# Fitting an antibody Fv to a Rieske domain protein

The site on this target, a Rieske 2Fe-2S domain-containing protein from an unclassified Actinomyces, poses a mixed chemical problem. Its strands present nonpolar side chains, while the neighboring loops are rich in carboxylates. A binder must cover the former without leaving the latter stripped of water and short of hydrogen-bond partners.

Target sequence: MSFQVACEADLEPGNARAVTLNNSEGAELTIAVIRDTEGDWYAIDDTCPHGEVSLAEGDIGAACVECWAHSAEFDLRTGEETLPATSPVKTYPVKLVDQSVLVDLDN

Starting Fv: VH: QVQLQQSGAELVRPGTSVKVSCKASGYTLTDYAIQWIKQRPGQGLEWIGVIIPELGYIDYNANFKGKATLTADKSSSIVYMQLSSLTSDDSAVYFCARNLEKTGTELAYWGQGTTLTVSS VL: DVVMTQTPLSLPVSLGDQASISCSSSQSLLRSNGNTYLHWYLQKPGQSPKLLIYKVSNRYSGVPDRFSGSGSGTYFTLKISRVEAEDLGVYFCSQFSLLRATFGGGTKLEIK

This is the structural model for those sequences.
């Protein structure tokens, strides 16, 4: 468990922010930090598995995000694609502490 | 009722180390960040660093890297700050503090302070 | 890191006077959600700091209504409408971002 500060917890519901972080091996990752329409927080890989499209720019619903270029929808809890199914996105543990979003890139 | 109880005053010699404790009660220690703050006599407040015991998260003011080391004993609800290579500049009152709520940023709960005197 | 600057460093008053203390930051404290995490503390001699005002203008529990805070962006003010003896001490502003806190240098409110 290796939590690091990703960003401030200042997103309104239904919004997202892409952030660039380094994992414990020094690899650079781009993470979509998402606050869904119900106010819950999630972190996923920002790149849609179907192409080079930012999921942080997608349409955010209740525990889901839809890629704007591919109409692919992902469950933010599991990363599983619902439609047009088959390519999951990696999810990461998220904690909110004192108006900061912390993410564990090493799971 | 949230309380932060700090260890008692210390009188130490230069070049030694000291470990100050902050015992949390009235809440679950692992859920909150604990901040540490220094105040020299007649001076302002200087932030030392932060520890979140449940997450293993620690961060420091650059001026205190190598000087302060923050640790926690989650089972006893105690956080510690060790100060090394003490000099007269380390003579101060040291506070631990916690935010009002998990989502808050205001430090509503403060320990009583630990006075450190480094005498030559 | 955000630098917080307070003025004045010392504010001599008579009891019953209005007092005004200023705090500025090296960058805007406004978050994208509209919140500003600028807080005020009072420290009486021999005591720990005590929370007075949070998020610019909200009085903490038990704080008299003679205390008020205002400001936005990079400039903030704490006002005491009628200074009482219990208000004497050192006032600190602070900001908080990304789990890091910084404090202003303090303003000592004292009798003339």
């Amino acid at each position: 468990m290796s939590f690091q500060v990703a960003c401030e917890a200042d997103l309104e519901p239904g919004n997202a922010r892409a952030v660039t972080l380094n994992n414990s091996e020094g690899a650079e990752l781009t993470i979509a930090v998402i606050r869904d329409t119900e106010g819950d927080w999630y972190a996923i890989d920002d790149t849609c598995p179907h192409g080079e499209v930012s999921l942080a720019e997608g349409d955010i619903g209740a525990a889901c995000v839809e890629c704007w270029a591919h109409s692919a929808e992902f469950d933010l809890r599991t990363g599983e694609e619902t439609l047009p199914a088959t390519s999951p996105v990696k999810t990461y543990p998220v904690k909110l502490v004192d108006q900061s979003v912390l993410v564990d890139l090493d799971n | 009722q949230v309380q932060l109880q700090q260890s008692g005053a210390e009188l130490v010699r230069p070049g030694t180390s000291v470990k100050v404790s902050c015992k949390a009660s009235g809440y679950t220690l692992t859920d909150y960040a604990i901040q540490w703050i220094k105040q020299r006599p007649g001076q302002g407040l200087e932030w030392i660093g932060v520890i979140i015991p449940e997450l293993g998260y620690i961060d420091y003011n650059a001026n205190f890297k190598g000087k302060a080391t923050l640790t926690a004993d989650k089972s006893s609800s105690i956080v510690y700050m060790q100060l090394s290579s003490l000099t007269s500049d380390d003579s101060a009152v040291y506070f631990c503090a916690r935010n009002l709520e998990k989502t808050g940023t205001e430090l509503a709960y403060w320990g009583q302070g630990t006075t450190l005197t480094v005498s030559s | 890191d955000v630098v917080m600057t307070q003025t004045p460093l010392s504010l001599p008053v008579s009891l019953g006077d209005q007092a005004s203390i200023s705090c500025s930051s090296s960058q805007s404290l406004l978050r994208s959600n509209g919140n500003t995490y600028l807080h005020w503390y009072l420290q009486k001699p021999g005591q720990s700091p005590k929370l007075l005002i949070y998020k610019v203008s909200n009085r903490y529990s038990g704080v008299p209504d003679r205390f008020s805070g205002s400001g936005s962006g990079t400039y903030f003010t704490l006002k005491i409408s009628r200074v009482e003896a219990e208000d004497l001490g050192v006032y600190f502003c602070s900001q908080f971002s990304l789990l890091r806190a910084t404090f202003g240098g303090g303003t000592k409110l004292e009798i003339k």

All structures and binding effects here are computed, reflecting how a structure prediction model judges the interface, and none is measured. Numbering runs sequentially along each chain. Binder residues are labeled VH or VL, and each variant is compared with the working design, the best one so far.

## 1. VL S32L

VL S32L renders the binder more potent in the prediction. In CDR-L1, the serine hydrogen-bonds to target D10 through both its backbone and its hydroxyl. Leucine keeps the backbone bond and packs against D10, which suggests that covering this residue is worth more than the hydroxyl's bonds. The substitution enters the working design.

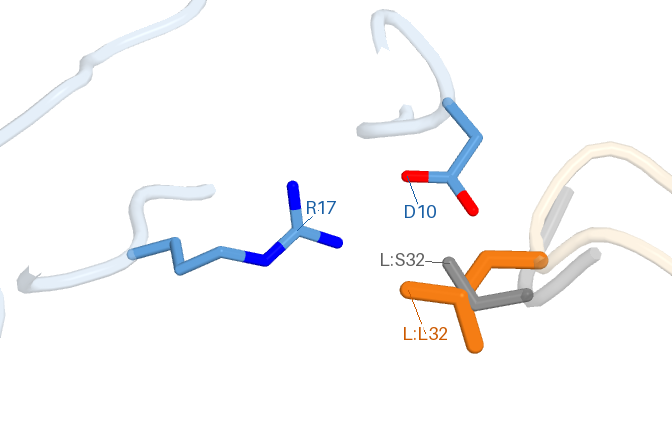
VL S32L near target D10 and R17, with the old side chain gray, the new one orange and target residues blue. Only one of the repeated predictions is pictured each time, with dashes for its possible hydrogen bonds; the text counts only contacts that most of the models share.

## 2. VH Y57W, VH T103K and VL L32E

Predicted binding strength for this variant is far lower than for the working design, and no reliable pose emerges. VH Y57, in CDR-H2, normally rests on target Q4, V5 and L102, while the VH T103 backbone bonds to target Q99. Tryptophan may crowd the strands, and glutamate at VL 32 may repel target D10, but the effects cannot be separated. The variant is dropped.

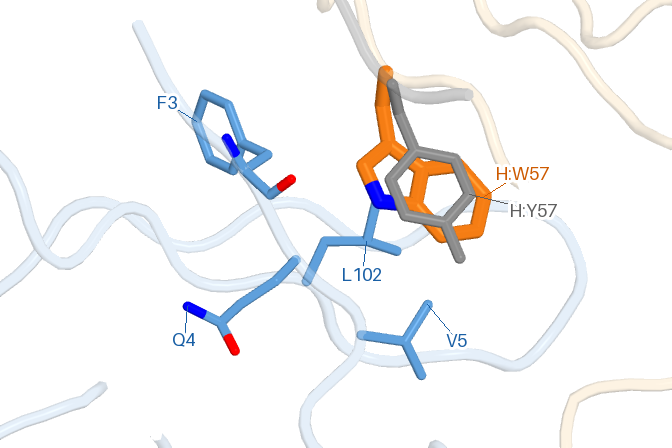
VH Y57W superposed on the working design's pose, with target F3, Q4, V5 and L102.

## 3. VL L32H

A quick look at VL L32H suggests no change in predicted binding. Like leucine, histidine packs on target D10 and keeps the backbone hydrogen bond. The position seems to value some bulk without requiring a purely nonpolar group. Leucine stays.

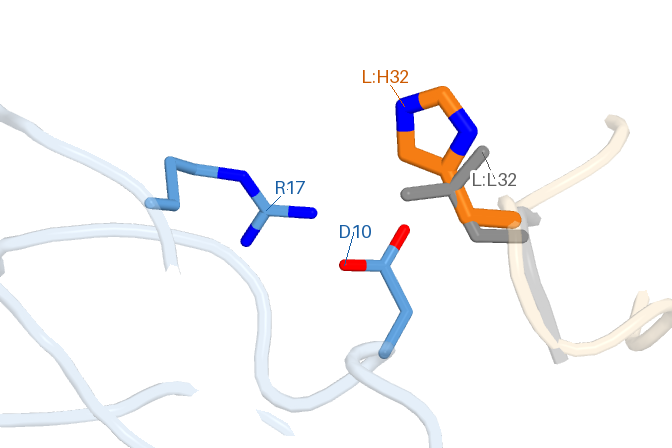
VL L32H beside target D10 and R17.

## 4. VH N99T

In the model, VH N99T makes the binder stickier toward the target. Both asparagine and threonine at this CDR-H3 position hydrogen-bond to target D98 and pack against it, so the contacts do not explain the gain. The shorter, branched threonine may hold its donor more steadily. It is carried forward.

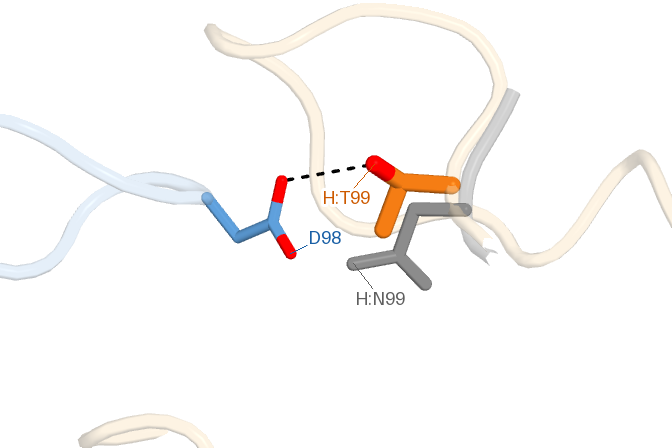
VH N99T beside target D98.

## 5. VH D31I, VH E101D and VH K102N

Together, these substitutions raise the binder's predicted potency. In CDR-H1, VH D31 only grazes target K95 and V97, whereas isoleucine packs on K95, whose long hydrocarbon stem can suit a nonpolar neighbor. In CDR-H3, VH 101 remains at the fringe of target D98, and VH 102 keeps its backbone-to-backbone bond with that residue.

The new packing is a plausible source of the gain, but no variant isolates it. All three substitutions join the working design.

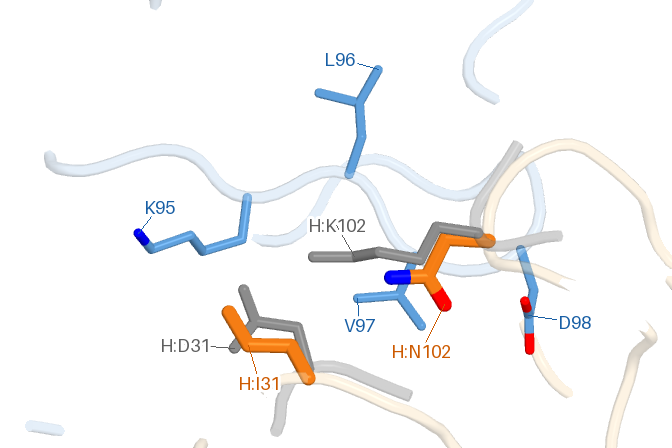
VH K102N and VH D31I with target K95, L96, V97 and D98.

## 6. VH N102R, VH G104K and VL L99H

Binding strength is predicted to fall far below that of the working design, and the model cannot place this variant with confidence. VL L99, in CDR-L3, normally nestles among target V5, V97, D98, S100 and L102, with a backbone bond to S100. A polar ring may fit poorly there. The long cations in CDR-H3, where VH G104 skirts target D98 and Q99, could also interfere. None is kept.

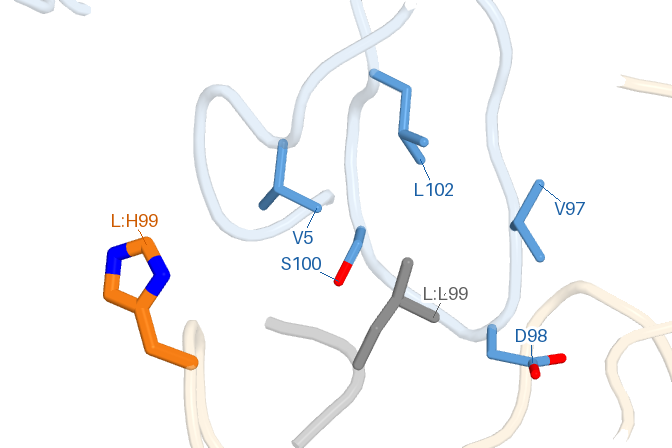
VL L99H superposed on the working design's pose, with target V5, V97, D98, S100 and L102.

## 7. VH E54I

On a first reading, VH E54I greatly hurts predicted binding. The CDR-H2 glutamate merely brushes target M1, and isoleucine finds no stable contact. The pose shifts, losing both the packing of VH I31 on target K95 and the backbone bond between VH N102 and target D98. So slight an original contact does not explain the loss, though glutamate may help maintain the loop's shape or solvation. It stays.

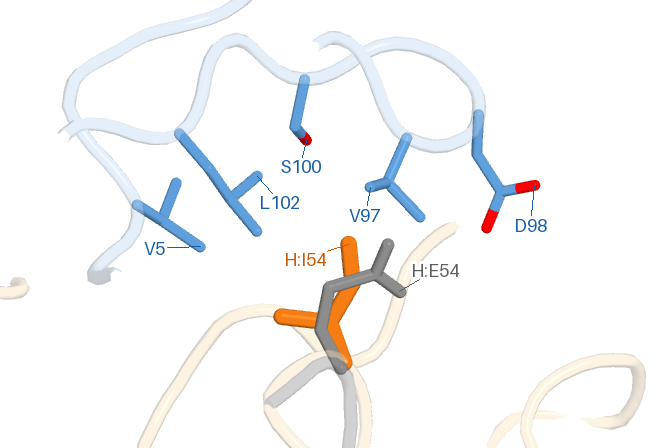
VH E54I, with the old binder overlaid on the new pose and target V5, V97, D98, S100 and L102 drawn.

## 8. VL Y37W

VL Y37W leaves the modelled binder about as sticky as before. The CDR-L1 tyrosine packs on target Q99 and hydrogen-bonds to it, while tryptophan only packs. Either the bond contributes little or the larger ring compensates. Tyrosine is retained.

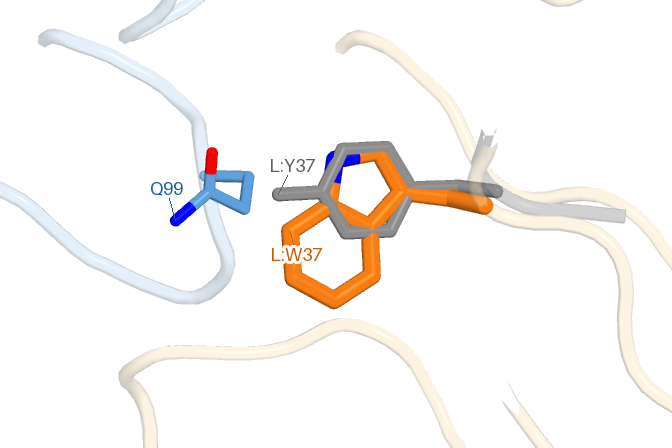
VL Y37W beside target Q99.

## 9. VH T105S

VH T105S renders the binder neither more nor less potent in the prediction. Removing threonine's methyl group reduces this CDR-H3 residue's packing on target Q99 to a glancing contact, so that packing appears dispensable. The working design is unchanged.

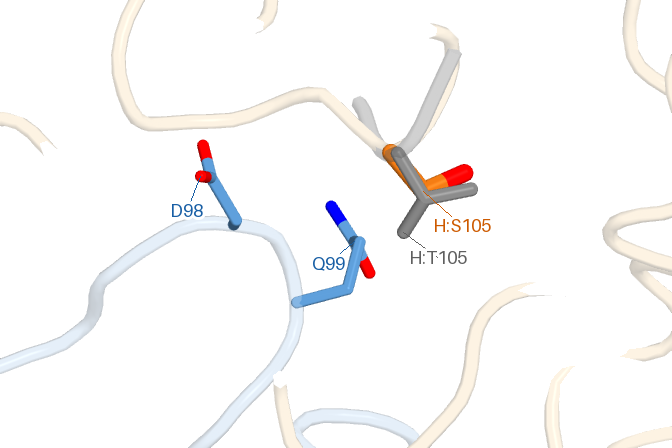
VH T105S near target D98 and Q99.

## 10. VH N102T

Computed binding strength for the VH N102T variant seems level with the working design. The bond to target D98 joins backbone to backbone and survives the swap, as it does when lysine gives way to asparagine. Main-chain placement probably matters most here. Asparagine remains.

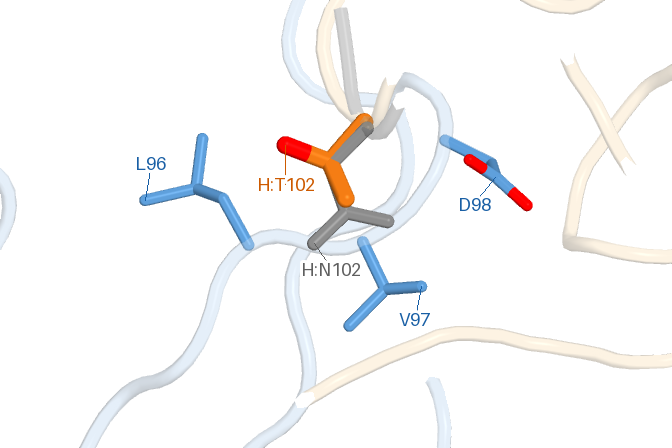
VH N102T with target L96, V97 and D98.

## 11. VH D101K, VH T105N and VL L98R

This combination appears very harmful to predicted binding and yields no dependable pose. In the working design, VL L98 of CDR-L3 lies against target V5, C7 and E8. Arginine might pair with E8, but it would also bring charge onto the nonpolar V5 and C7. The charge reversal at VH 101, near target D98, and the amide at VH 105, near target Q99, may contribute too. The variant is set aside.

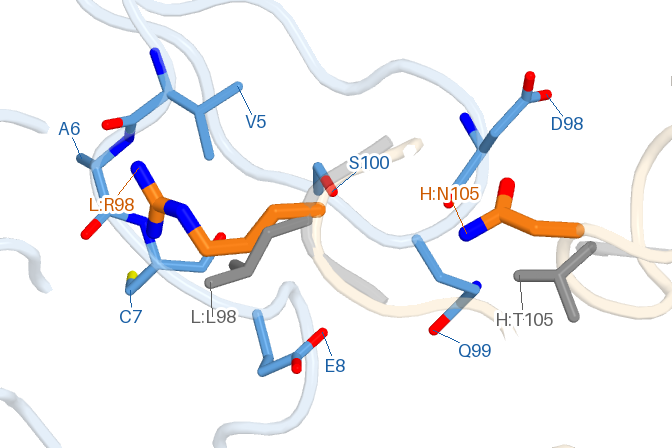
VL L98R and VH T105N superposed on the working design's pose, with target V5, C7, E8, D98 and Q99.

## 12. VH Y57T, VH D101N and VL L99I

These substitutions make the binder far less sticky in the model, and its position becomes uncertain. Threonine removes the VH 57 ring that covers target Q4, V5 and L102. Isoleucine keeps VL 99 nonpolar but branches closer to the backbone, possibly spoiling its fit by target V5 and V97. VH 101 loses its charge at the edge of the interface. Any of these could be responsible, and none is adopted.

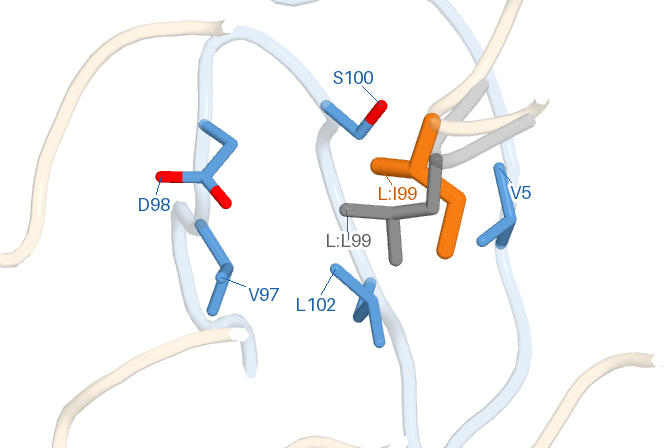
VL L99I superposed on the working design's pose, with target V5, V97, D98, S100 and L102.

## 13. VH A33W

VH A33W renders the binder far less potent by prediction, with no trustworthy pose. The CDR-H1 alanine makes only faint contact with target V97 and D98. A light contact need not mean spare room, and the indole probably cannot fit beside this part of the target. Alanine is kept.

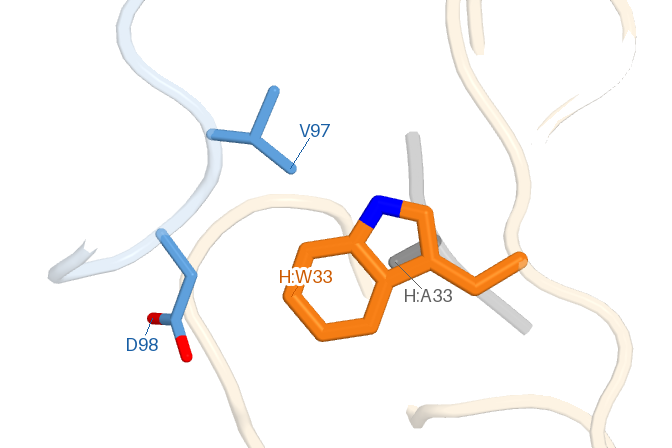
VH A33W near target V97 and D98.

## 14. VL N33H

Predicted binding strength for VL N33H is about equal to that of the working design. Both side chains at this CDR-L1 position pack on target D10, and the bond between the two backbones persists. The ring offers no apparent advantage, so asparagine stays.

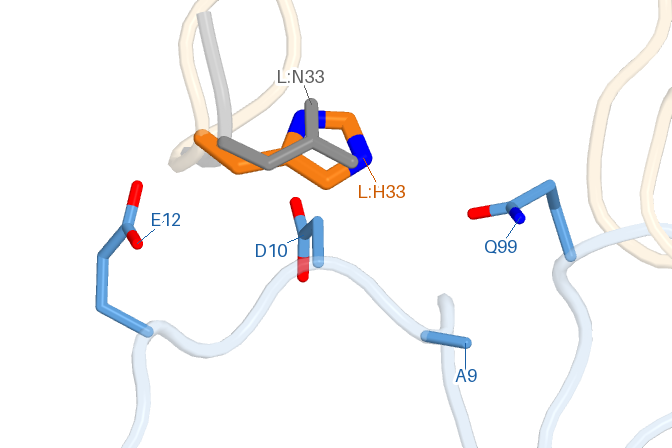
VL N33H with target A9, D10, E12 and Q99.

## 15. VH T103Q

VH T103Q looks neutral for predicted binding. This CDR-H3 residue bonds to target Q99 through its backbone, which glutamine does equally well, and the longer side chain gains no new contact. Threonine is retained.

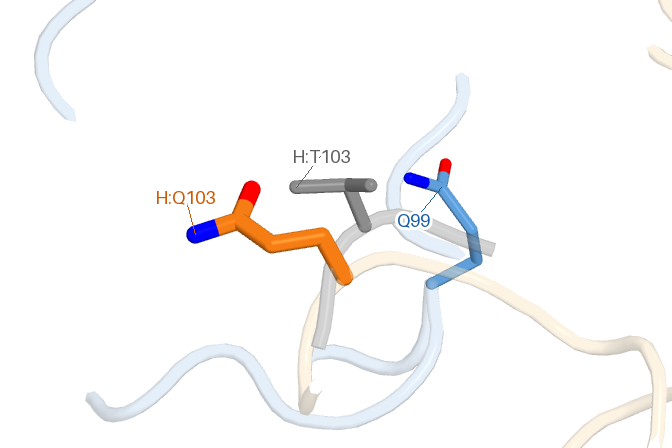
VH T103Q beside target Q99.

## What the predictions favor

The best design combines VL S32L with VH D31I, N99T, E101D and K102N. It is predicted to bind far better than the starting Fv, with a confidently modelled interface.

Final Fv: VH: QVQLQQSGAELVRPGTSVKVSCKASGYTLTIYAIQWIKQRPGQGLEWIGVIIPELGYIDYNANFKGKATLTADKSSSIVYMQLSSLTSDDSAVYFCARTLDNTGTELAYWGQGTTLTVSS VL: DVVMTQTPLSLPVSLGDQASISCSSSQSLLRLNGNTYLHWYLQKPGQSPKLLIYKVSNRYSGVPDRFSGSGSGTYFTLKISRVEAEDLGVYFCSQFSLLRATFGGGTKLEIK

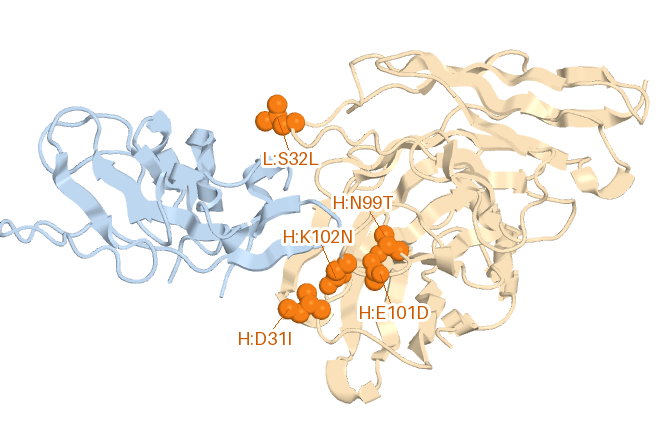
The final complex, with the target pale blue, the binder pale orange and side chains that differ from the start as orange spheres.

On the target's strands and their margins, the predictions favor nonpolar cover. VH I31 and L55 pack on target K95, VH I52 on target V97, and VH Y57 and VL L99 on target V5 and L102, with VL L98 against target V5 and C7. Variants altering VH Y57, VL L98 or VL L99 all fare very poorly, although each carries other substitutions as well.

On the acidic parts, they favor hydrogen bonds backed by packing. Target D98 takes a threonine at VH 99 and a backbone partner at VH 102, while target Q99 takes an aromatic ring at VL 37 and the backbone of VH 103. Target D10 suits leucine or histidine at VL 32, and target E8 pairs with VL R31 through a salt bridge and with VL S97 through a hydrogen bond. Positions that bond through their backbone tolerate some side-chain variety.

The predictions argue against a bulky residue at VH 33 and against replacing the VH 54 glutamate with isoleucine. They also give no support to adding cations simply because the site is acidic: every variant that introduces lysine or arginine is predicted to bind far worse, though none tests that change alone.